# Mutations in a minibinder designed against a Bacillota phosphoglucomutase

A phenylalanine on a β-strand, a large aromatic residue flanked by a lysine and a glutamate, marks the site examined here on a phosphoglucomutase from Bacillota. The site also takes in neighboring strands, their adjoining loops and a short stretch of helix. The target sequence may represent only one domain of the protein, and the binder was a 63-residue minibinder.

Target sequence: MPYPEELDQFLEKLNKKPDGSSYTVEEELFINDGVYNGFLGHDNITNSTIRVYTGPQFSGDPVANFIVSIPSETPWKRSIKIFAETEKVYVTYETPGDMAEAKDINSLQESVIRTQTEIERYKANGIIDGGGFIREEA

Starting binder sequence: GIKYLPEEYEEGMKSVISYLAKKVDPEPSIDEIVKLAKELGEKYNLTEMEELALLKYLIKKNQ

Predicted starting complex, target first:
């Protein structure tokens, strides 16, 4: 990655489609100490569509050793425990789309604030002035 | 709290419990089974329901 060192990466939120159809999503999840234990990246997942494989796009071996659960306070979320001896697995599922949460807005604001802070640092260093690009003078 | 859906719970839980049970080798005594279920529960951060399902399976398997 060129500067900045890393970009803020927010998982894409999926707008619900007017016709009620679903998105098909594939996630790469990393197995640590024989297990992945965490949330899936999107909301409202249709649990019966969840498939786990050791390779992308249904390649490699199917993995049946997983448990899906739903937190009572956030019923749109899916928590999953996946047991595998590979370094990573690929989880495919269908979802009609995501829930918008207040924390998503706050995260975006934090990213904007960091960007503005970095721009002000560049302005103070003379790399970018307030009205244009750095000019060469004869 | 945590909620499991009945269909996914039965299939996934059985698969996970069978997988974890294979890590218990050789066949231990009842006291050793309880200790191993707790150790696996801590290692894999199992919920109380998941740990109990493992324990029940191991006890039944050794009868």
């Amino acid at each position: 990655m060129p500067y900045p060192e890393e970009l803020d990466q927010f998982l894409e939120k999926l707008n619900k489609k007017p016709d009620g159809s679903s998105y098909t999503v594939e996630e790469e999840l990393f197995i640590n100490d024989g297990v992945y234990n965490g949330f899936l990246g999107h909301d409202n997942i249709t649990n019966s569509t969840i498939r786990v494989y050791t390779g992308p796009q249904f390649s490699g071996d199917p993995v049946a050793n997983f448990i899906v659960s739903i937190p009572s306070e956030t019923p749109w979320k899916r928590s999953i425990k996946i047991f595998a001896e590979t370094e990573k697995v690929y989880v495919t599922y269908e979802t009609p789309g995501d829930m918008a949460e207040a924390k998503d807005i706050n995260s975006l604001q934090e990213s904007v604030i960091r960007t503005q802070t970095e721009i002000e640092r560049y302005k103070a260093n003379g790399i970018i002035d307030g009205g244009g690009f750095i000019r060469e003078e004869a | 709290g945590i909620k499991y859906l009945p269909e996914e719970y039965e299939e996934g839980m059985k698969s996970v419990i069978s997988y974890l049970a294979k890590k218990v080798d050789p066949e231990p005594s009842i006291d050793e089974i309880v200790k191993l279920a707790k150790e696996l529960g801590e290692k894999y951060n199992l919920t109380e329901m998941e740990e109990l399902a493992l324990l029940k399976y191991l006890i039944k398997k050794n009868q």

All structures and mutational effects were obtained by computation, and none was measured experimentally. Each mutant was made from, and compared with, the best design up to that point, called the baseline. All mutations were in the binder. The starting design could not be placed on the target with confidence.

## The helix 2 region and the N-terminal loop

N45D ranked about level with the starting design. The mutation put a negative charge in the binder loop after helix 2 while keeping nearly the same side-chain shape. Neither design had a reliable binding mode, so no contacts could be compared, and the baseline was unchanged.

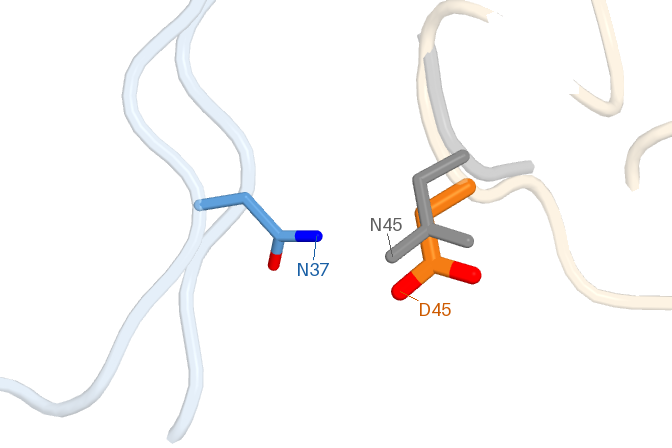
N45D near target N37, with the old side chain in gray, the new one in orange and target residues in blue. Only one of the repeated predictions is pictured each time, with dashes for its possible hydrogen bonds; the description keeps to bonds found in a majority of the models.

L40F ranked higher and became the baseline. The mutant could now be positioned on the target, although F40, in binder helix 2, made no consistent contact with it. The larger ring may have improved packing within the binder and so supported the binding face, but the contacts themselves did not explain the gain.

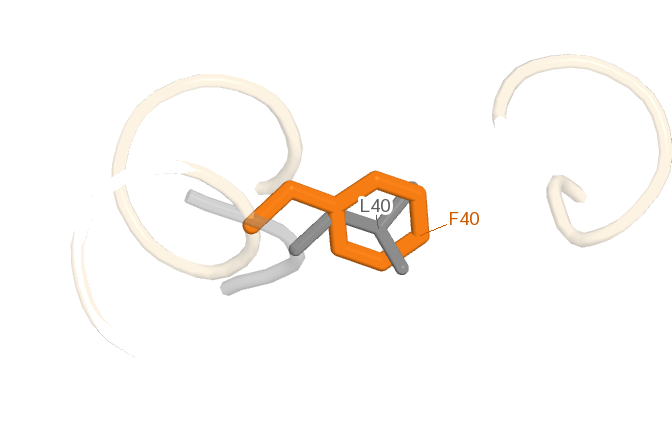
L40F, with no target residue close enough to be drawn.

K3H+I17A was predicted to stabilize the complex strongly, and both mutations were carried forward. In the binder's N-terminal loop, K3 had only grazed target S69 and I70. H3 packed against I70 and hydrogen-bonded to its backbone through both main chain and side chain. Position 17, in helix 1, had no lasting target contact as either residue. Elsewhere, binder E8 gained a hydrogen bond to target N47, while binder S15 lost its bond to target N65 and binder E50 its packing on target I67. Pairing with the target backbone was a plausible source of the gain, but neither mutation was tested alone.

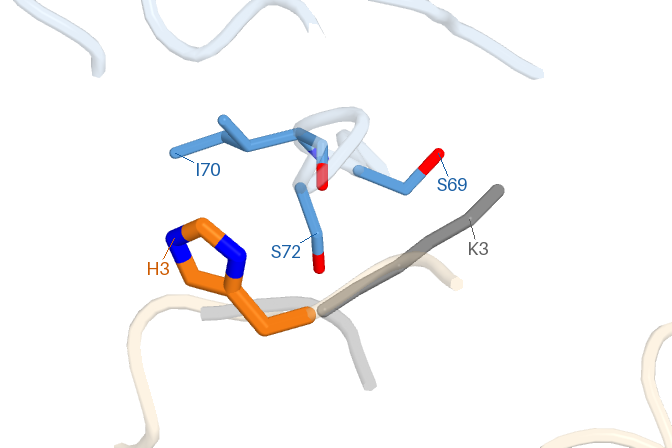
K3H beside target S69, I70 and S72.

## Helices 1 and 2 against the target strands

E8D+Y9S ranked far lower than the baseline. In helix 1, E8 had packed on target N47 and hydrogen-bonded to it and to the backbone of target S48, whereas the shorter D8 only brushed them. Y9 had packed on target I67, but S9 merely skimmed target V68. The binder's N-terminus also shifted: I2 took over the bonds from G1 to target S72, and H3 traded its main-chain pairing with target I70 for a bond to target S69. Both new side chains probably lacked reach, though their effects could not be separated.

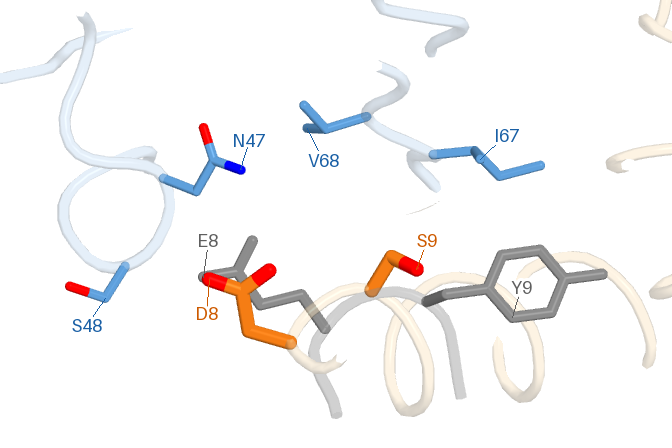
E8D+Y9S with target N47, S48, I67 and V68.

The predicted effect of Y44L was strongly negative. Y44, in helix 2, had packed against target V35 and F83, and with leucine the binder lost its well-defined placement. Leucine is hydrophobic but shorter and has no ring, which suggested that this patch needed the breadth of an aromatic side chain.

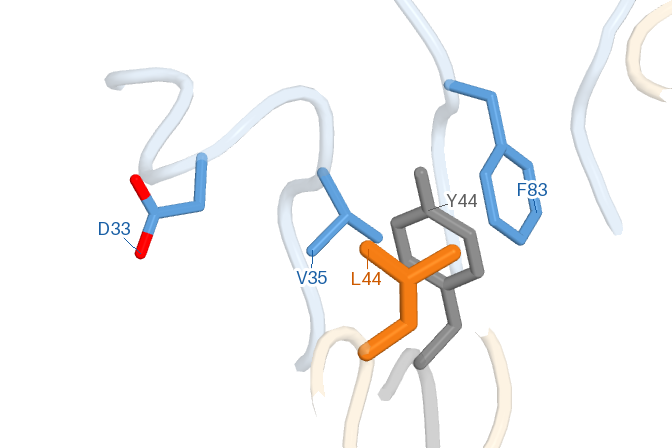
Y44L near target D33, V35 and F83.

Y9F+V16K also ranked much worse, and no dependable complex was modelled. Binder Y9 had rested on target I67, and binder V16 had sat against target N65, F66, I67 and F83. Y9F removed only a hydroxyl group, while V16K brought a long, charged side chain into a largely nonpolar patch. The lysine was the likelier cause on chemical grounds, but the pair did not establish this.

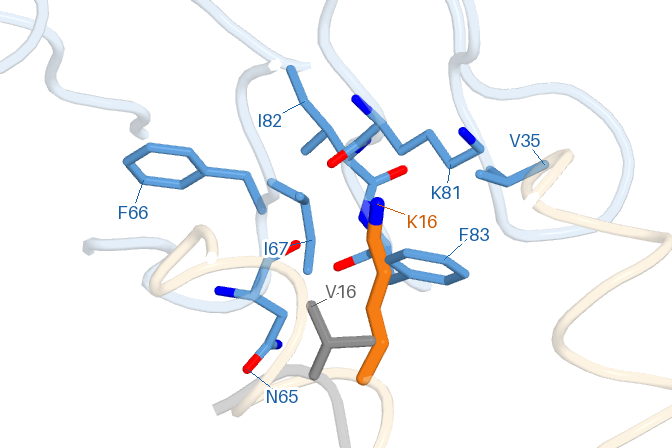
V16K laid onto the earlier design's pose, with target residues including N65, F66, I67 and F83.

S15N was expected to help, and it joined L40F, K3H and I17A in the baseline. S15, in helix 1, had simply packed on target A64. N15 kept that packing and added a hydrogen bond to the A64 backbone, presumably because the amide reached farther than the serine hydroxyl. The mutant ranked higher even though binder E8 lost its bond to the backbone of target S48.

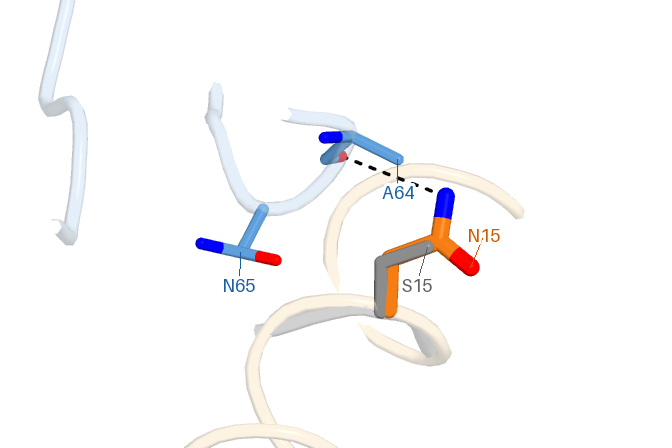
S15N beside target A64 and N65.

## The N-terminal loop and helix 1 along the target strand

Y4S was predicted to destabilize the complex severely. The ring of binder Y4 had lain on target I67 and S69, and the serine made no stable contact. The losses spread to other binder residues: L5 left target I70, E8 lost its bond to target N47, and M13 came off target I67. The tyrosine therefore appeared to help hold both the loop and the start of helix 1 against the target.

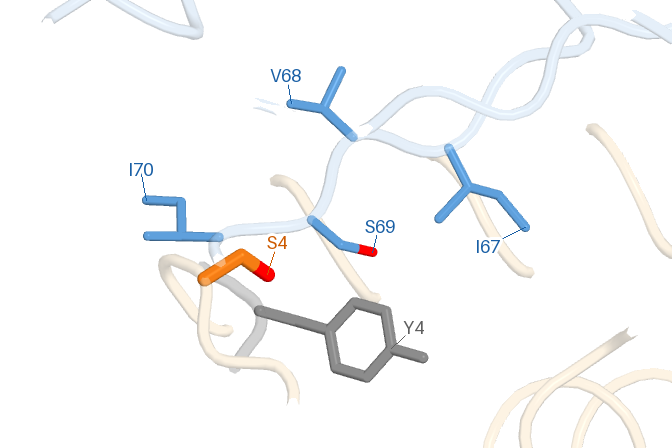
Y4S with target I67, V68, S69 and I70.

I2L+E27D left the ranking essentially unchanged and was not adopted. Binder I2 had packed on target S69, and L2 packed on both S69 and P71. Position 27, in a binder loop, made no steady contact as glutamate or aspartate. Both substitutions were conservative, and the added contact with the proline brought no evident benefit in this pair.

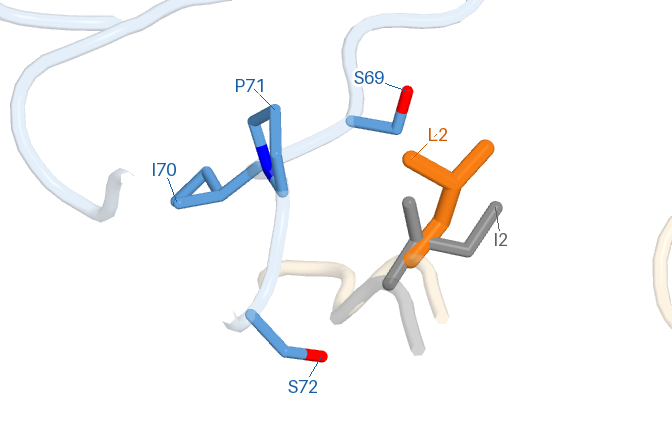
I2L next to target S69, I70, P71 and S72.

N15E+K43E ranked far below the baseline and had no trustworthy binding mode. Binder N15 had packed on target A64 and bonded to its backbone, while binder K43, in helix 2, had been in marginal contact with target D33. Glutamate cannot donate a hydrogen bond as an amide does, and at position 43 it would have put a negative charge near an aspartate. Either change, or both, could have been responsible.

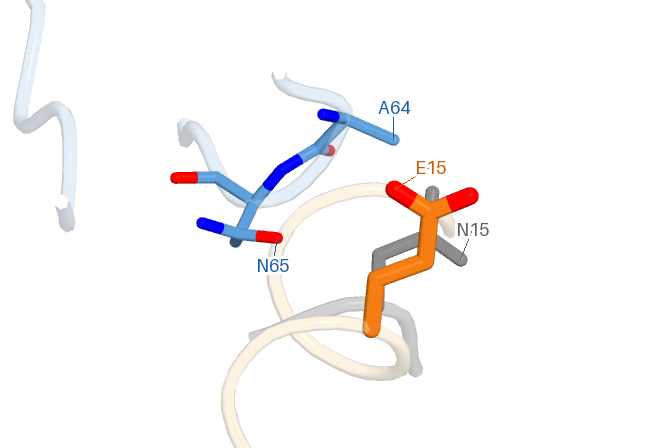
N15E laid onto the earlier design's pose, near target A64 and N65.

L5E had no appreciable predicted effect, so leucine was retained. In the N-terminal loop, L5 had packed on target N47 and I70, whereas E5 kept only the N47 contact. Tolerance of both a charge and the lost I70 packing suggested that this side chain lay at the rim of the interface.

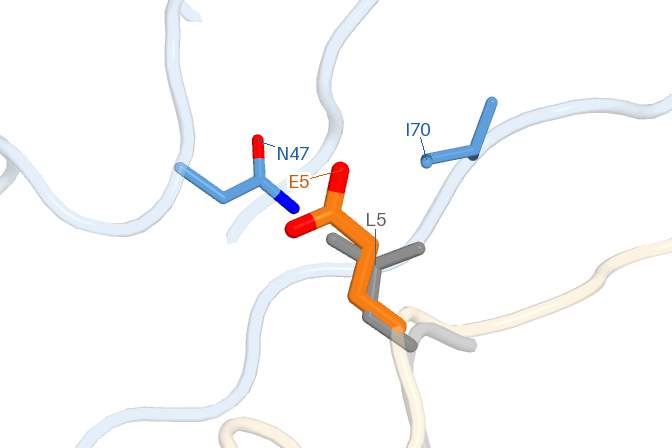
L5E with target N47 and I70.

I2L+L5P was expected to hurt. L2 again added target P71 to its packing on S69, and P5 touched target N47 and I70 as leucine had. However, binder E8 lost its hydrogen bond to N47. Because I2L had been tolerated alongside E27D, the proline was the more probable cause, perhaps by restricting the backbone leading into helix 1. L5P was not tested alone.

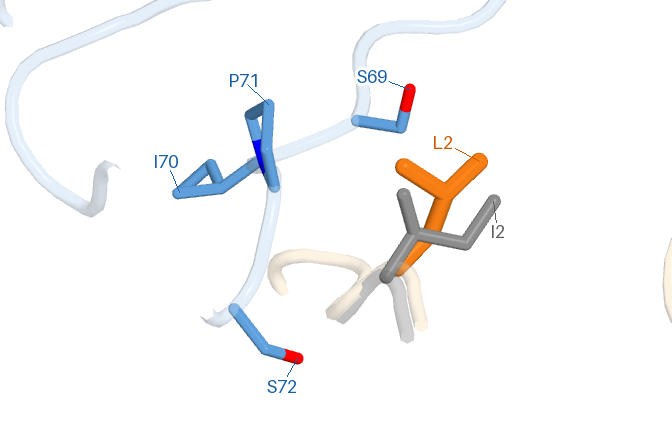
I2L with target S69, I70, P71 and S72.

Y9K ranked lower than the baseline. The lysine preserved packing on target I67 and added a hydrogen bond to target S69. Binder helix 2 gained contacts too: F40 packed on target F83, K43 formed a salt bridge with target D33, and Y44 bonded to the D33 backbone. At the N-terminus, however, G1 lost its bonds to target S72 and I2 its packing on S69. The binder seemed to have shifted toward helix 2, with the new contacts failing to make up for those lost.

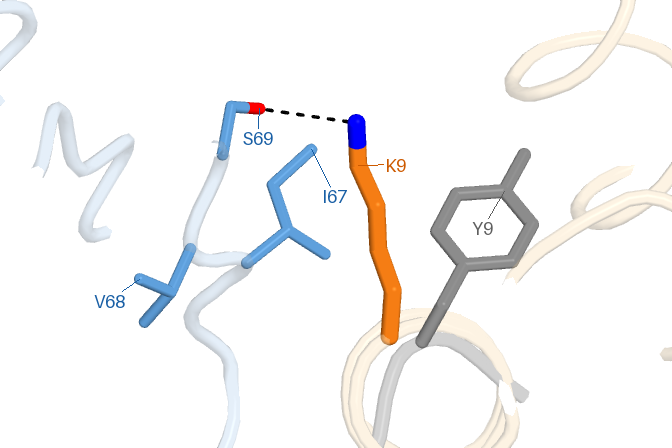
Y9K beside target I67, V68 and S69.

## The hydrophobic patch and its borders

N45D, now made in a baseline with a defined pose, again ranked about the same. Binder N45 had lightly touched target N37 and K81, and D45 formed a hydrogen bond to K81 through its backbone. The new carboxylate made no salt bridge with that lysine, which may explain why the charge brought no gain. The mutation was not kept.

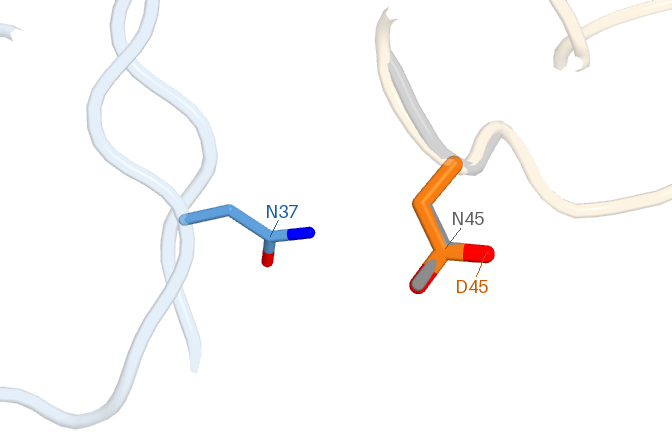
N45D near target N37.

For V16A, the predicted effect was large and negative. Removing just two methyl groups from the binder residue that packed on target N65, F66, I67 and F83 left the binder without a credible position on the target. This single mutation showed that position 16 was sensitive in its own right. Together with the V16K-containing mutant, it suggested a need for a nonpolar side chain large enough to fill the space.

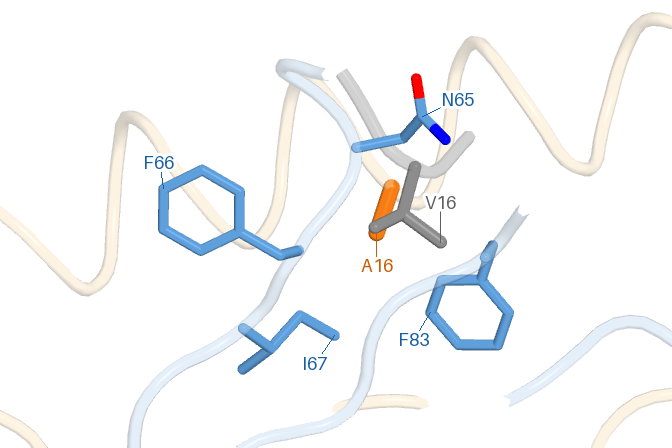
V16A with target N65, F66, I67 and F83.

I2V was predicted to be roughly neutral, and the baseline stood. V2 kept the packing on target S69 and also touched target I70. Binder E8 regained its bond to the backbone of target S48, and the backbone of binder Y44 bonded to target N37. These additions did not lift the ranking, and position 2 seemed to accept aliphatic side chains of differing shape.

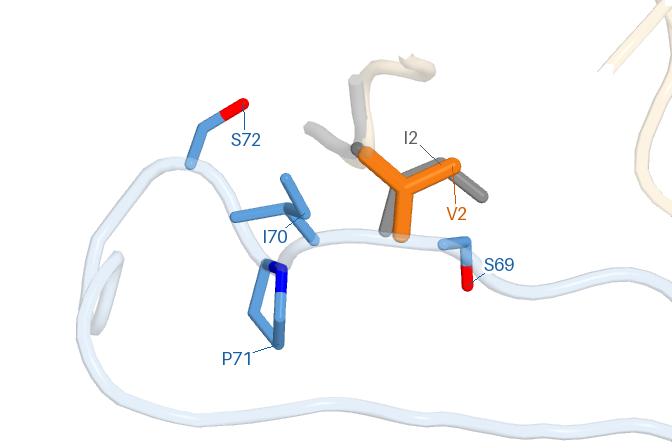
I2V beside target S69, I70, P71 and S72.

Y44D was expected to hurt badly. As with leucine, replacing the ring that packed on target V35 and F83 left the binding mode unresolved. A short, charged side chain suits that nonpolar surface poorly and may also have been repelled by target D33. Since uncharged leucine had fared poorly too, loss of the tyrosine was the simplest shared explanation.

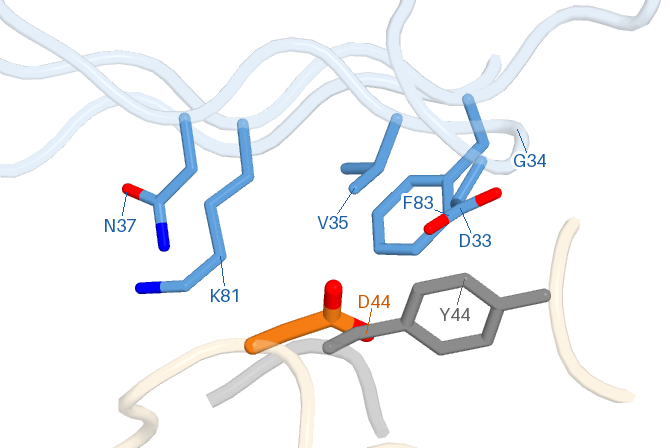
Y44D laid onto the earlier design's pose, with target residues including D33, V35, K81 and F83.

Y4V+E50V ranked worse than the baseline. Binder Y4 had packed on target I67 and S69, but V4 instead paired its backbone with target I70 and packed on target S72. The loop appeared to slip in register: binder I2 left S69 and replaced G1 in bonding to S72, and binder H3 bonded to S69. In helix 3, V50 kept the packing of E50 on target I67 but lost its salt bridge to target K81. The penalty could not be assigned to either mutation.

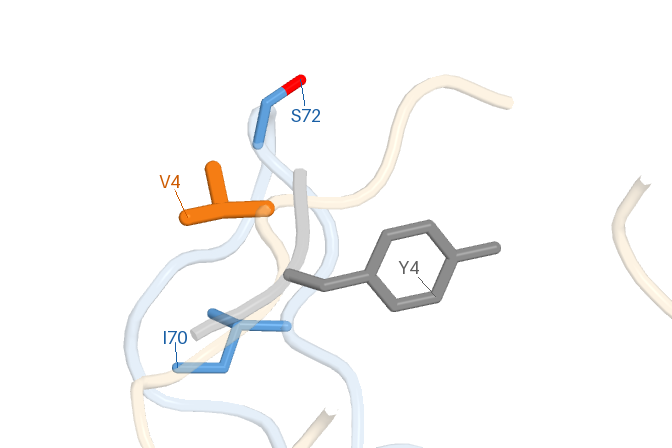
Y4V with target I70 and S72, the old binder laid onto the new pose.

G12I was predicted to destabilize the complex greatly. G12, in helix 1, had lain just within reach of target F66 and I67, and the isoleucine mutant could not be confidently placed. The faint contact probably reflected a close approach of the helix to the target, leaving no room for a bulky, branched side chain.

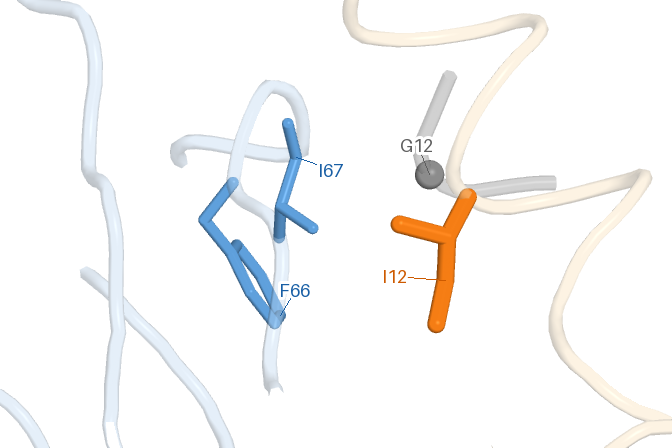
G12I facing target F66 and I67.

## The complete interface

The best design carried K3H+S15N+I17A+L40F. It ranked far higher than the starting design, and its interface was predicted with confidence.

Best binder sequence: GIHYLPEEYEEGMKNVASYLAKKVDPEPSIDEIVKLAKEFGEKYNLTEMEELALLKYLIKKNQ

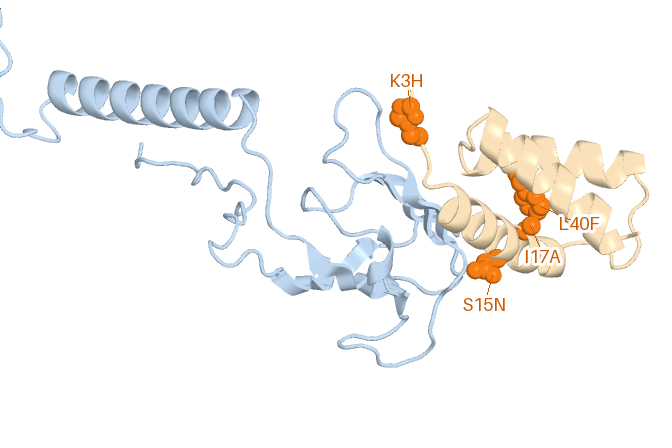
The whole final complex, with the target in pale blue, the binder in pale orange and side chains that differ from the start as orange spheres.

The predictions favored a binder that covered the hydrophobic patch formed by target V35, F66, I67 and F83. The clearest preferences were for a compact, branched nonpolar residue at binder position 16, tyrosine at positions 4 and 44, and glycine at position 12, where space appeared tight. Tyrosine was also preferred to lysine at position 9. Binder M13, Y19 and L46 added packing, and binder K23 formed a salt bridge to target E85, but these positions were never varied.

Around that patch, the predictions favored polar groups able to reach their partners. In the best design, the backbones of binder G1 and H3 paired with target S72 and I70, and the H3 side chain bonded to S72. The amide of binder N15 bonded to the backbone of target A64, binder E8 to target N47, and binder E50 formed a salt bridge with target K81. Of these residues, only N15 was supported by a single mutation. Binder F40 was favored too, apparently through an indirect effect, while positions 2, 5 and 45 tolerated some variation.

The predictions argued most firmly against shrinking binder residues 4, 16 or 44, or adding bulk at position 12. On the weaker evidence of double mutants, they also disfavored proline at position 5, lysine at 16, shorter side chains at 8 and 9 together, and glutamate at both 15 and 43.